# A nanobody against a dinitrogenase cofactor biosynthesis protein

The starting design is a 114-residue nanobody (VHH), modelled against a helix and nearby loops of a dinitrogenase iron-molybdenum cofactor biosynthesis domain-containing protein from an Oscillospiraceae bacterium. All structures and binding outcomes here are computed, not measured.

Target sequence: MIKVLPIQSKLRQEEICIKCGVEYDADLLAYAVSVDDRLSGICQFKLTDKGGVIYDIAATTDHYDADALFVMGRGALNFIDLCGVHYATYVGNSAEDSLLKKIGFKKNNDGVYEIDLNGFFTDHCH

Starting binder: QVQLQESGGGLVQAGGSLRLSCAASGSFSTINFMGWYRQAPGKQREFVAISSKNRGGAAGSVKGRFTISRDNAKNTVYLQMNSLEPEDTAVYYCNVEPESKDYWGQGTQVTVSA

Computed backbone of the complex, before any changes:
Amino acid sequence: MIKVLPIQSKLRQEEICIKCGVEYDADLLAYAVSVDDRLSGICQFKLTDKGGVIYDIAATTDHYDADALFVMGRGALNFIDLCGVHYATYVGNSAEDSLLKKIGFKKNNDGVYEIDLNGFFTDHCH
Amino acid sequence: QVQLQESGGGLVQAGGSLRLSCAASGSFSTINFMGWYRQAPGKQREFVAISSKNRGGAAGSVKGRFTISRDNAKNTVYLQMNSLEPEDTAVYYCNVEPESKDYWGQGTQVTVSA
Repeated sequence: MIKVLPIQSKLRQEEICIKCGVEYDADLLAYAVSVDDRLSGICQFKLTDKGGVIYDIAATTDHYDADALFVMGRGALNFIDLCGVHYATYVGNSAEDSLLKKIGFKKNNDGVYEIDLNGFFTDHCH
Repeated sequence: QVQLQESGGGLVQAGGSLRLSCAASGSFSTINFMGWYRQAPGKQREFVAISSKNRGGAAGSVKGRFTISRDNAKNTVYLQMNSLEPEDTAVYYCNVEPESKDYWGQGTQVTVSA
């Protein structure tokens, strides 16, 4: 079972960042994903006046589970959308292009991954 | 089916150093993460440092003073603790994650006197 949960403490976030090989940032929100109680990845992100910003969608360094990362990425975007923020970008380097496109990001003319969340979670095709 | 043998704790004066070690044995193919946690009296257990096979890191509060290292052939993790302070006084626990379960050592006391 894939479970996506907010990380409860900054110390735990720092630990998980090390396990996923990404840089811990205390100013970021974070979700962790587990599969059958096994930690499988982290997503660090924040909300800004101009949109949500995803910094990491990264697996643990010992195991790559694309379906877990997909569910977590969608979970972070859904949270951003529920907070009234209907636009997000991905600015990290931990996620592969194929995963980002599967989640729903599109690369704009400047090479930036972005997503318009208006109607994204309420339309039949998501 | 994983047994952990911790060693290296003890009493040291402030500014001193200690090196903890923890050897894992038992039924496993590989150990993905090995680490150290500590618990001071009346406090919750807290993360100190963790290492994968190739890379480790420490909590910000001890970064620069504590260094984790690992001997993959011996399934042994080490914590080098330098510039020890009285606030580092705690029971230090080894933790290993061979697959989906955590295994914990018995703990080793580190006491740092002023």

Numbering runs sequentially along each chain, not by an antibody scheme. Target residues are called such; all others are the binder's.

Framework F47 rests on target L11, E15 and I18 in the helix, while Y37 hydrogen-bonds to target E15. F33 and I50 meet target K19, which forms a salt bridge with E97. N32 and R55 bond to the loops, at target D62 and G21 respectively. Each mutant is made from the template, the best design so far, and compared with it.

## I50D+A58S

For binding to the target, I50D+A58S is predicted to be harmful. In CDR2, I50 lies against target I18 and K19, and A58 grazes target E14 and I18. The mutant cannot be placed reliably. Burying a carboxylate beside isoleucine may be costly, though neither edit is tested alone.

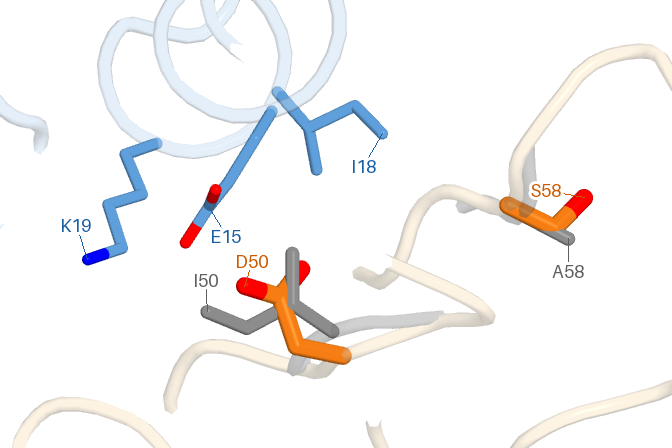
I50D+A58S laid onto the template's pose near target E15, I18 and K19, with old side chains gray, new ones orange and target residues blue. Throughout, dashed lines are the polar contacts of just the one model drawn; the discussion ignores those that don't recur across predictions.

## I50W+R55S

I50W+R55S destabilizes the modelled complex, leaving no dependable pose. Tryptophan may crowd target I18 and K19, while serine may be too short to keep R55's bond from CDR2 to the backbone of target G21.

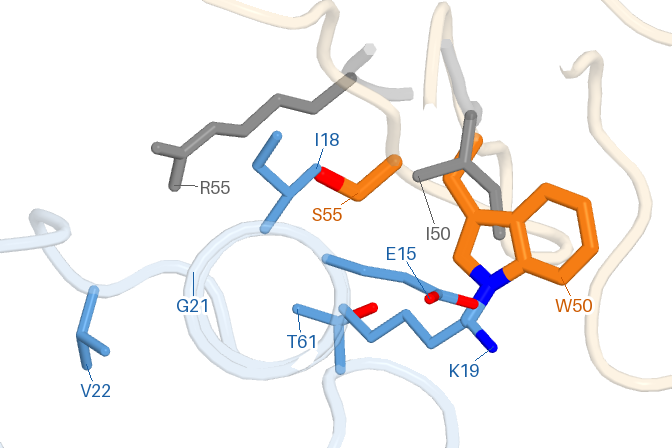
I50W+R55S with target E15, I18, K19, G21, V22 and T61.

## F33I

Applied to this binder, F33I is predicted to be detrimental. The CDR1 ring contacts target K19 and D62, and without it the pose is uncertain. Branched isoleucine probably substitutes poorly for a flat aromatic face.

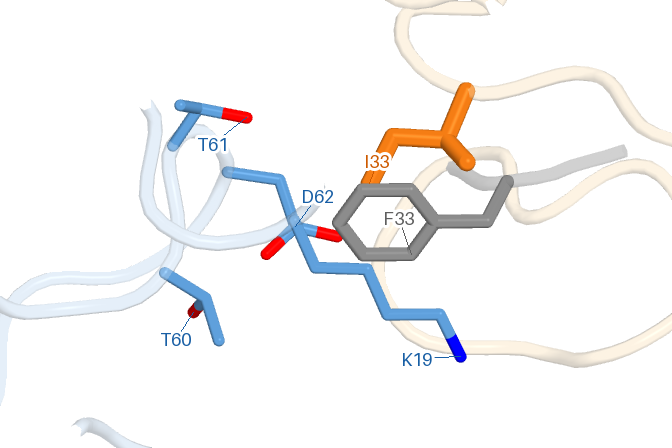
F33I with target K19, T60, T61 and D62.

## F33Y+I50G

In the prediction, F33Y+I50G renders the binder far stickier, and this mutant becomes the template. The pose shifts: Y33 covers target I18 and K19, formerly I50's partners, while G50 only brushes target I18. K53, R55 and S100 gain contacts with target T61, V22 and R38 respectively, and N32 loses its bond to target D62. Glycine may make room for the ring, but the edits share the credit.

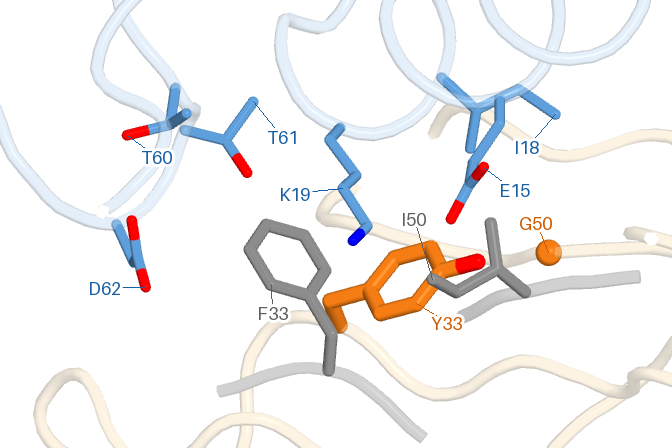
F33Y+I50G with target E15, I18, K19 and T60 to D62.

## A59W+S100W

Introducing A59W+S100W greatly decreases predicted affinity. In the template, A59 of CDR2 skims target L11 and E14, and S100 of CDR3 bonds through its backbone to target R38. No reliable pose remains, perhaps because one or both bulky rings cannot fit.

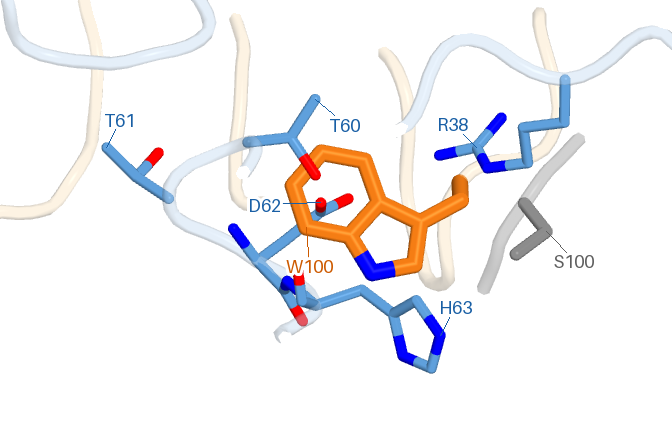
S100W laid onto the template's pose near target R38 and T60 to H63.

## A59G+E97T

For binding, A59G+E97T is computed to be beneficial, and both edits are kept. Position 97 in CDR3 trades its salt bridge with target K19 for a hydrogen bond to target D62. G59 stays in light contact with the helix, while target E14 exchanges a bond to the G60 backbone for a salt bridge with K63. Removing a negative charge near acidic target residues may also help.

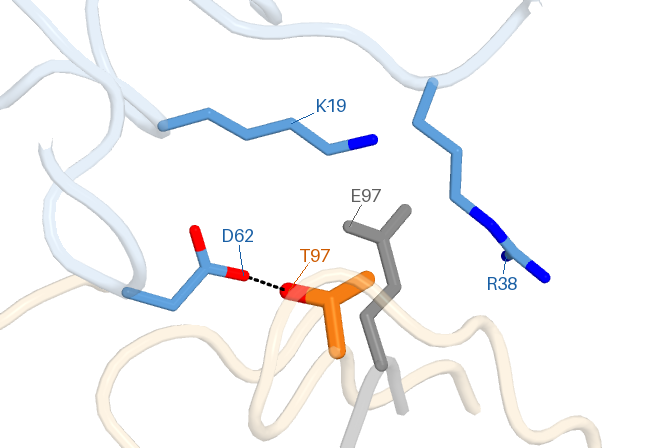
E97T with target K19, R38 and D62.

## G59S

G59S strongly destabilizes the modelled complex. The new hydroxyl and the G60 backbone both bond to target E14, but K63 loses its salt bridge there, and T97 releases target D62. The new bonds appear to be worth less than those they displace.

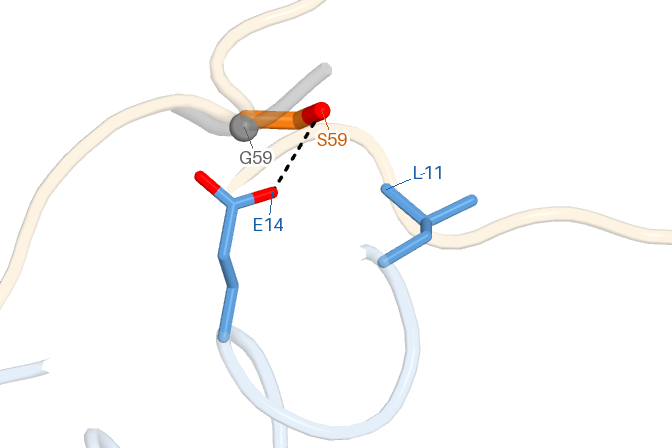
G59S with target L11 and E14.

## S52R+N95S

Applied to the template, S52R+N95S is predicted to be highly detrimental. S52 in CDR2 touches target I18 and bonds to target T61, whereas arginine lies against target G21. N32 and K53 also lose target T61, and position 95 in CDR3 gives up a faint contact with target K19. A loosened hold on the target's T61 loop is a plausible cause.

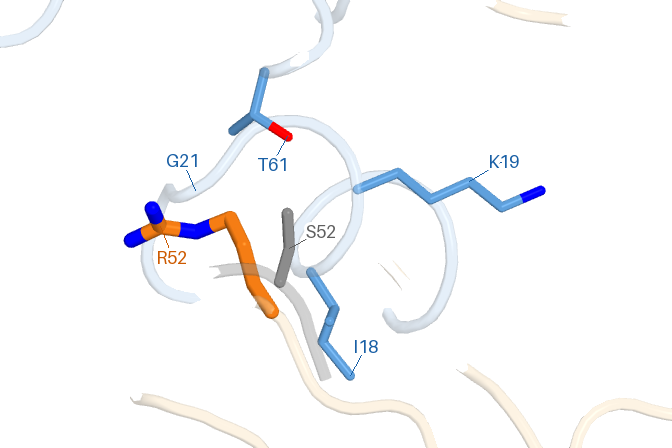
S52R with target I18, K19, G21 and T61.

## K101Q

As modelled, K101Q leaves the binder about as sticky as before. A glancing CDR3 contact with target R38 becomes a hydrogen bond, which may merely replace bonds to water. The template keeps its lysine.

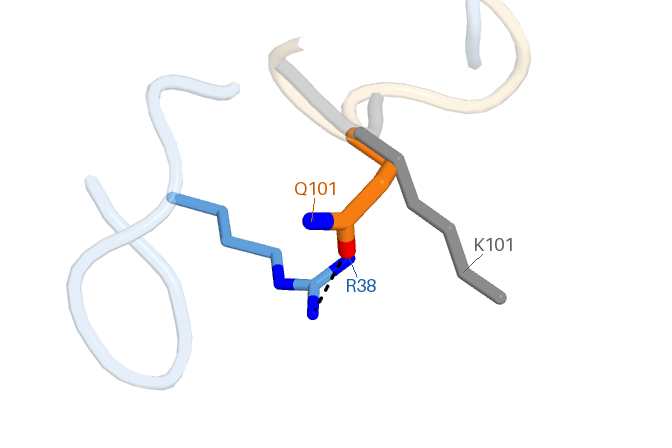
K101Q with target R38.

## G50T+K101Y

Introducing G50T+K101Y sharply decreases predicted affinity, and the binder finds no trustworthy placement. The old residues only graze target I18 and R38 respectively. Threonine may fill space the helix needs, although the tyrosine could also be responsible.

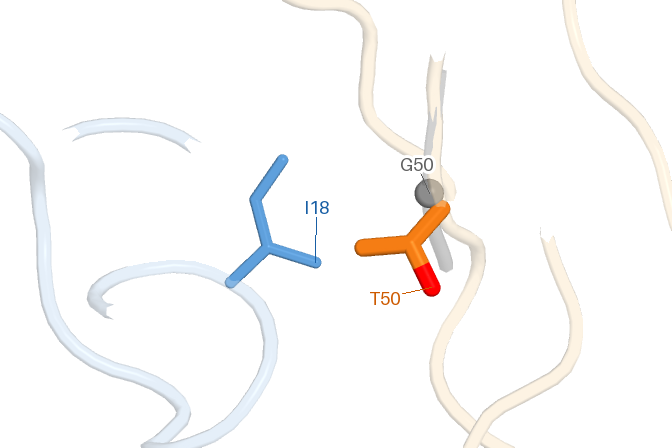
G50T laid onto the template's pose near target I18.

## S52N

For binding to the target, S52N is predicted to be beneficial, and it joins the template. Asparagine keeps serine's contacts with target I18 and T61 and adds hydrogen bonds to the backbone of target I18 and K19. N32 also regains a bond to target D62. The amide seems to have the right reach to link helix and loop.

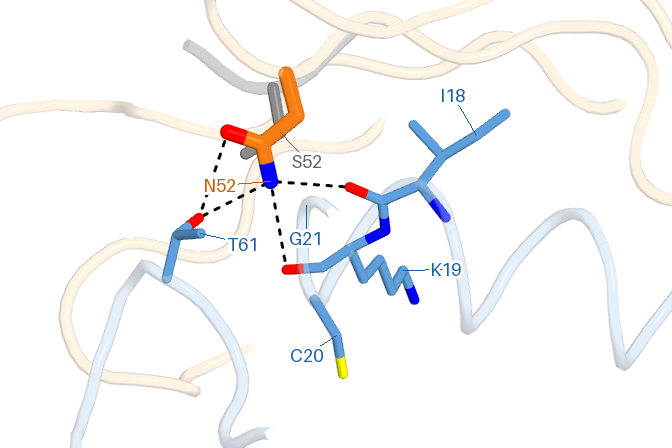
S52N with target I18 to G21 and T61.

## N95K+D102Y

N95K+D102Y severely destabilizes the computed complex, leaving its arrangement uncertain. In the template's CDR3, N95 just reaches target K19 and D102 has no consistent partner. Placing one lysine beside another may be repulsive, but the contacts do not settle the cause.

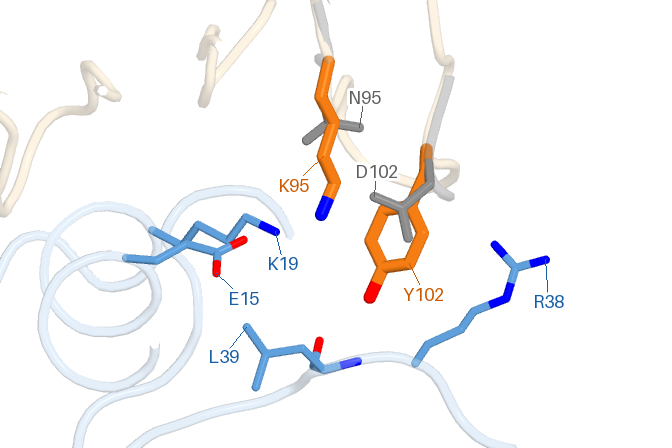
N95K+D102Y laid onto the template's pose near target E15, K19, R38 and L39.

## G59V+N95Q

Applied to this binder, G59V+N95Q is predicted to be roughly neutral and is not kept. Valine sits more firmly on target L11 and E14, and Q95 and Y37 bond to target K19. However, N32 loses target T61 and R55 loses target V22. Gains on the helix seem to offset losses on the loops.

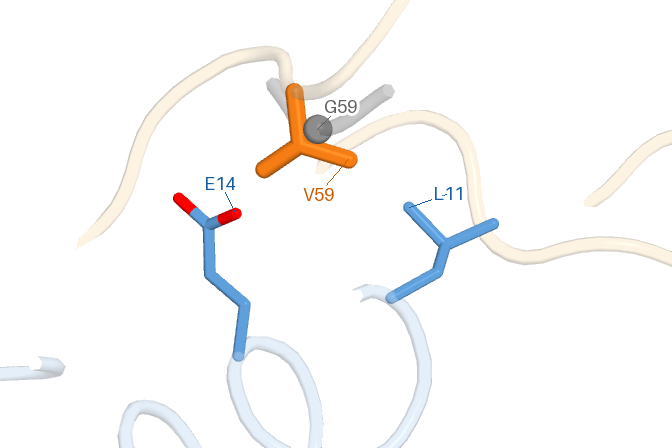
G59V with target L11 and E14.

## I31K+G56L

In the prediction, I31K+G56L renders the binder less sticky. Position 31 in CDR1, previously unengaged, bonds through its backbone to target T61, while position 56 in CDR2 loses its slight touch on target I18. N32 lets go of target T61 and R55 loses its bond to target G21, which probably outweighs the gain.

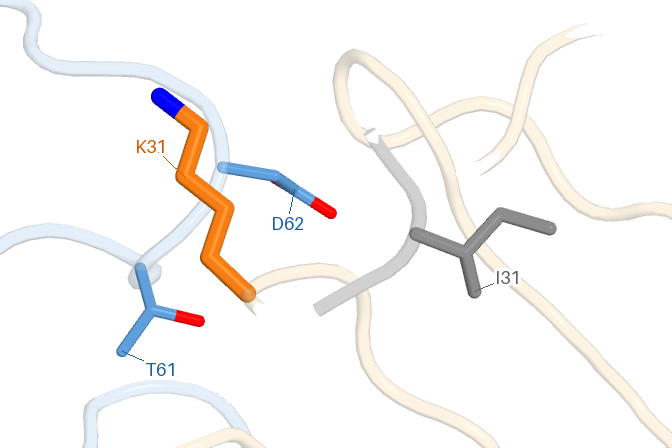
I31K with target T61 and D62, the old binder laid onto the new pose.

## S51R+S100D

Introducing S51R+S100D greatly decreases computed affinity. Position 100, only loosely engaged in this template, gains a salt bridge with target R38 and contact with target H63. Position 51 in CDR2 still just brushes target I18. Its neighbour N52, however, loses packing against target I18 and bonds to target K19 and T61, apparently the greater cost.

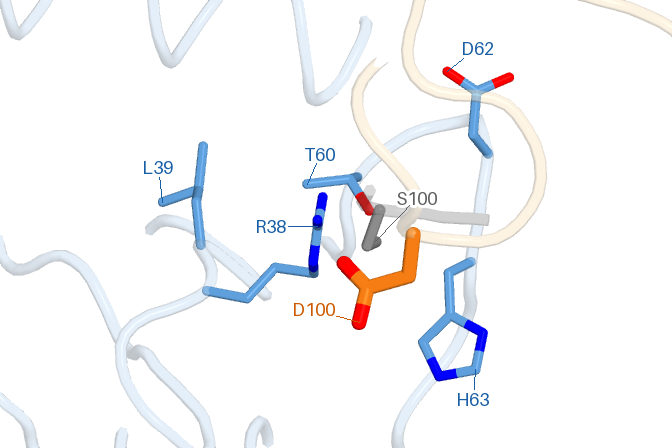
S100D with target R38, L39, T60, D62 and H63.

## G50L

For binding, G50L is predicted to be very harmful. Leucine presses against target I18 and K19, where glycine made little contact, and Y33 gains bonds to the target backbone. Yet N32 loses hydrogen bonds to target T61 and D62. This single edit suggests that bulk at position 50 disturbs the fit of CDR1.

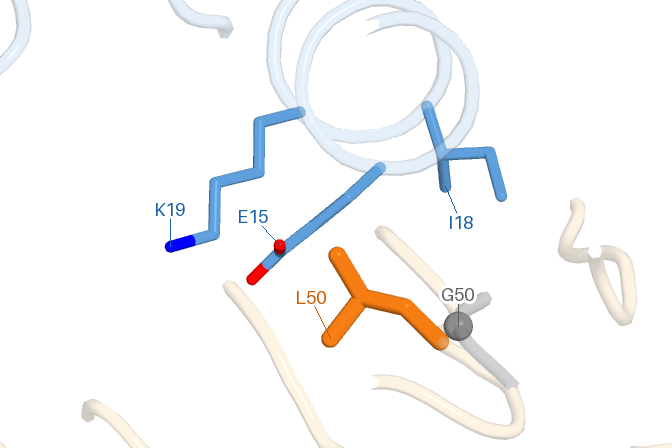
G50L with target E15, I18 and K19.

## R55E

R55E leaves the complex's predicted stability about unchanged and is not carried forward. Arginine bonds to the backbone of target G21 and lies along target V22 and E23, while glutamate makes no lasting contact. Those contacts seem to contribute little in this template.

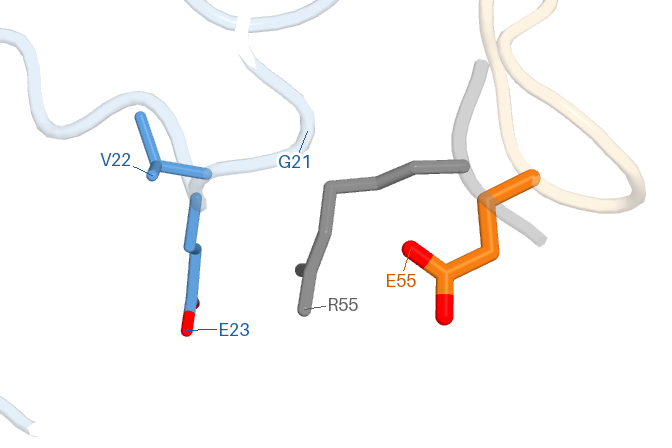
R55E with target G21, V22 and E23.

## S100R+D102W

Applied to the template, S100R+D102W is predicted to be strongly detrimental, with no credible pose. S100 sits lightly among target R38, L39, T60, D62 and H63, and D102 has no stable partner. Arginine might crowd this patch or repel target R38, but the tryptophan's effect cannot be separated.

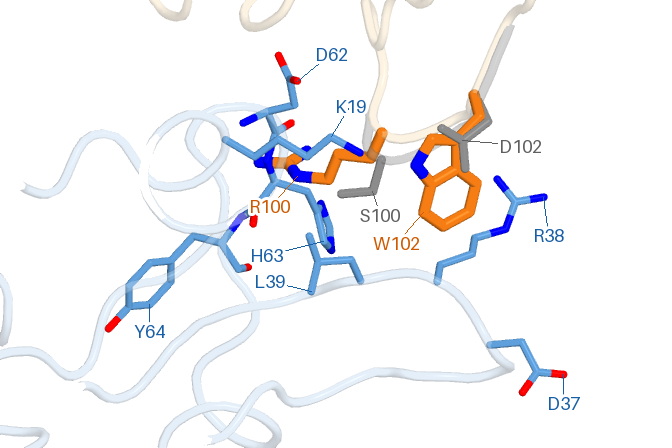
S100R+D102W laid onto the template's pose near target K19, D37 to L39 and D62 to Y64.

## The final design and what the target favors

The best design carries F33Y+I50G+S52N+A59G+E97T. It is predicted to bind far better than the start, with a confidently modelled interface.

Final sequence: QVQLQESGGGLVQAGGSLRLSCAASGSFSTINYMGWYRQAPGKQREFVAGSNKNRGGAGGSVKGRFTISRDNAKNTVYLQMNSLEPEDTAVYYCNVTPESKDYWGQGTQVTVSA

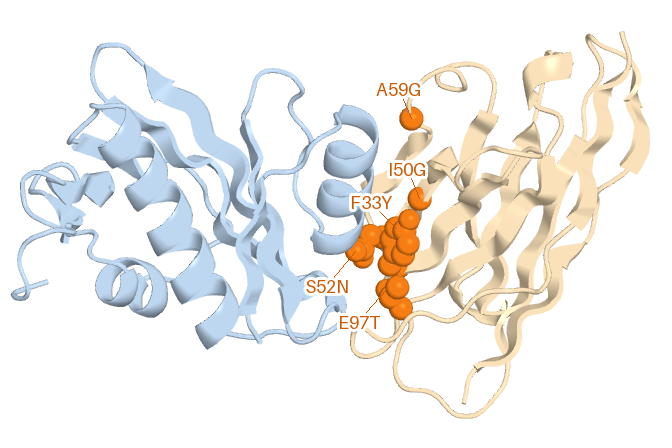
The final complex, target pale blue and binder pale orange, with side chains that differ from the start as orange spheres.

The predictions favor aromatic side chains along the target helix: Y33 over target I18 and K19, Y37 at target E15, and F47 across target L11, E15 and I18. Beside Y33 they favor glycine at position 50, which presumably leaves room for a close fit.

Around this core they favor compact polar residues, with N52 linking the helix backbone to target T61, N32 holding target T61 and D62, and T97 bonding to target D62. K63 pairs with target E14. Nearby, position 59 suits glycine and tolerates valine alongside N95Q, but fares badly with serine. Positions 55 and 101 each accept at least one polar substitution.

The predictions disfavor replacing the ring at 33 with isoleucine, refilling position 50 and, on the evidence of paired edits only, large residues at 52, 100 or 102. They also argue against gaining a new contact at the expense of the hydrogen bonds to target T61 and D62.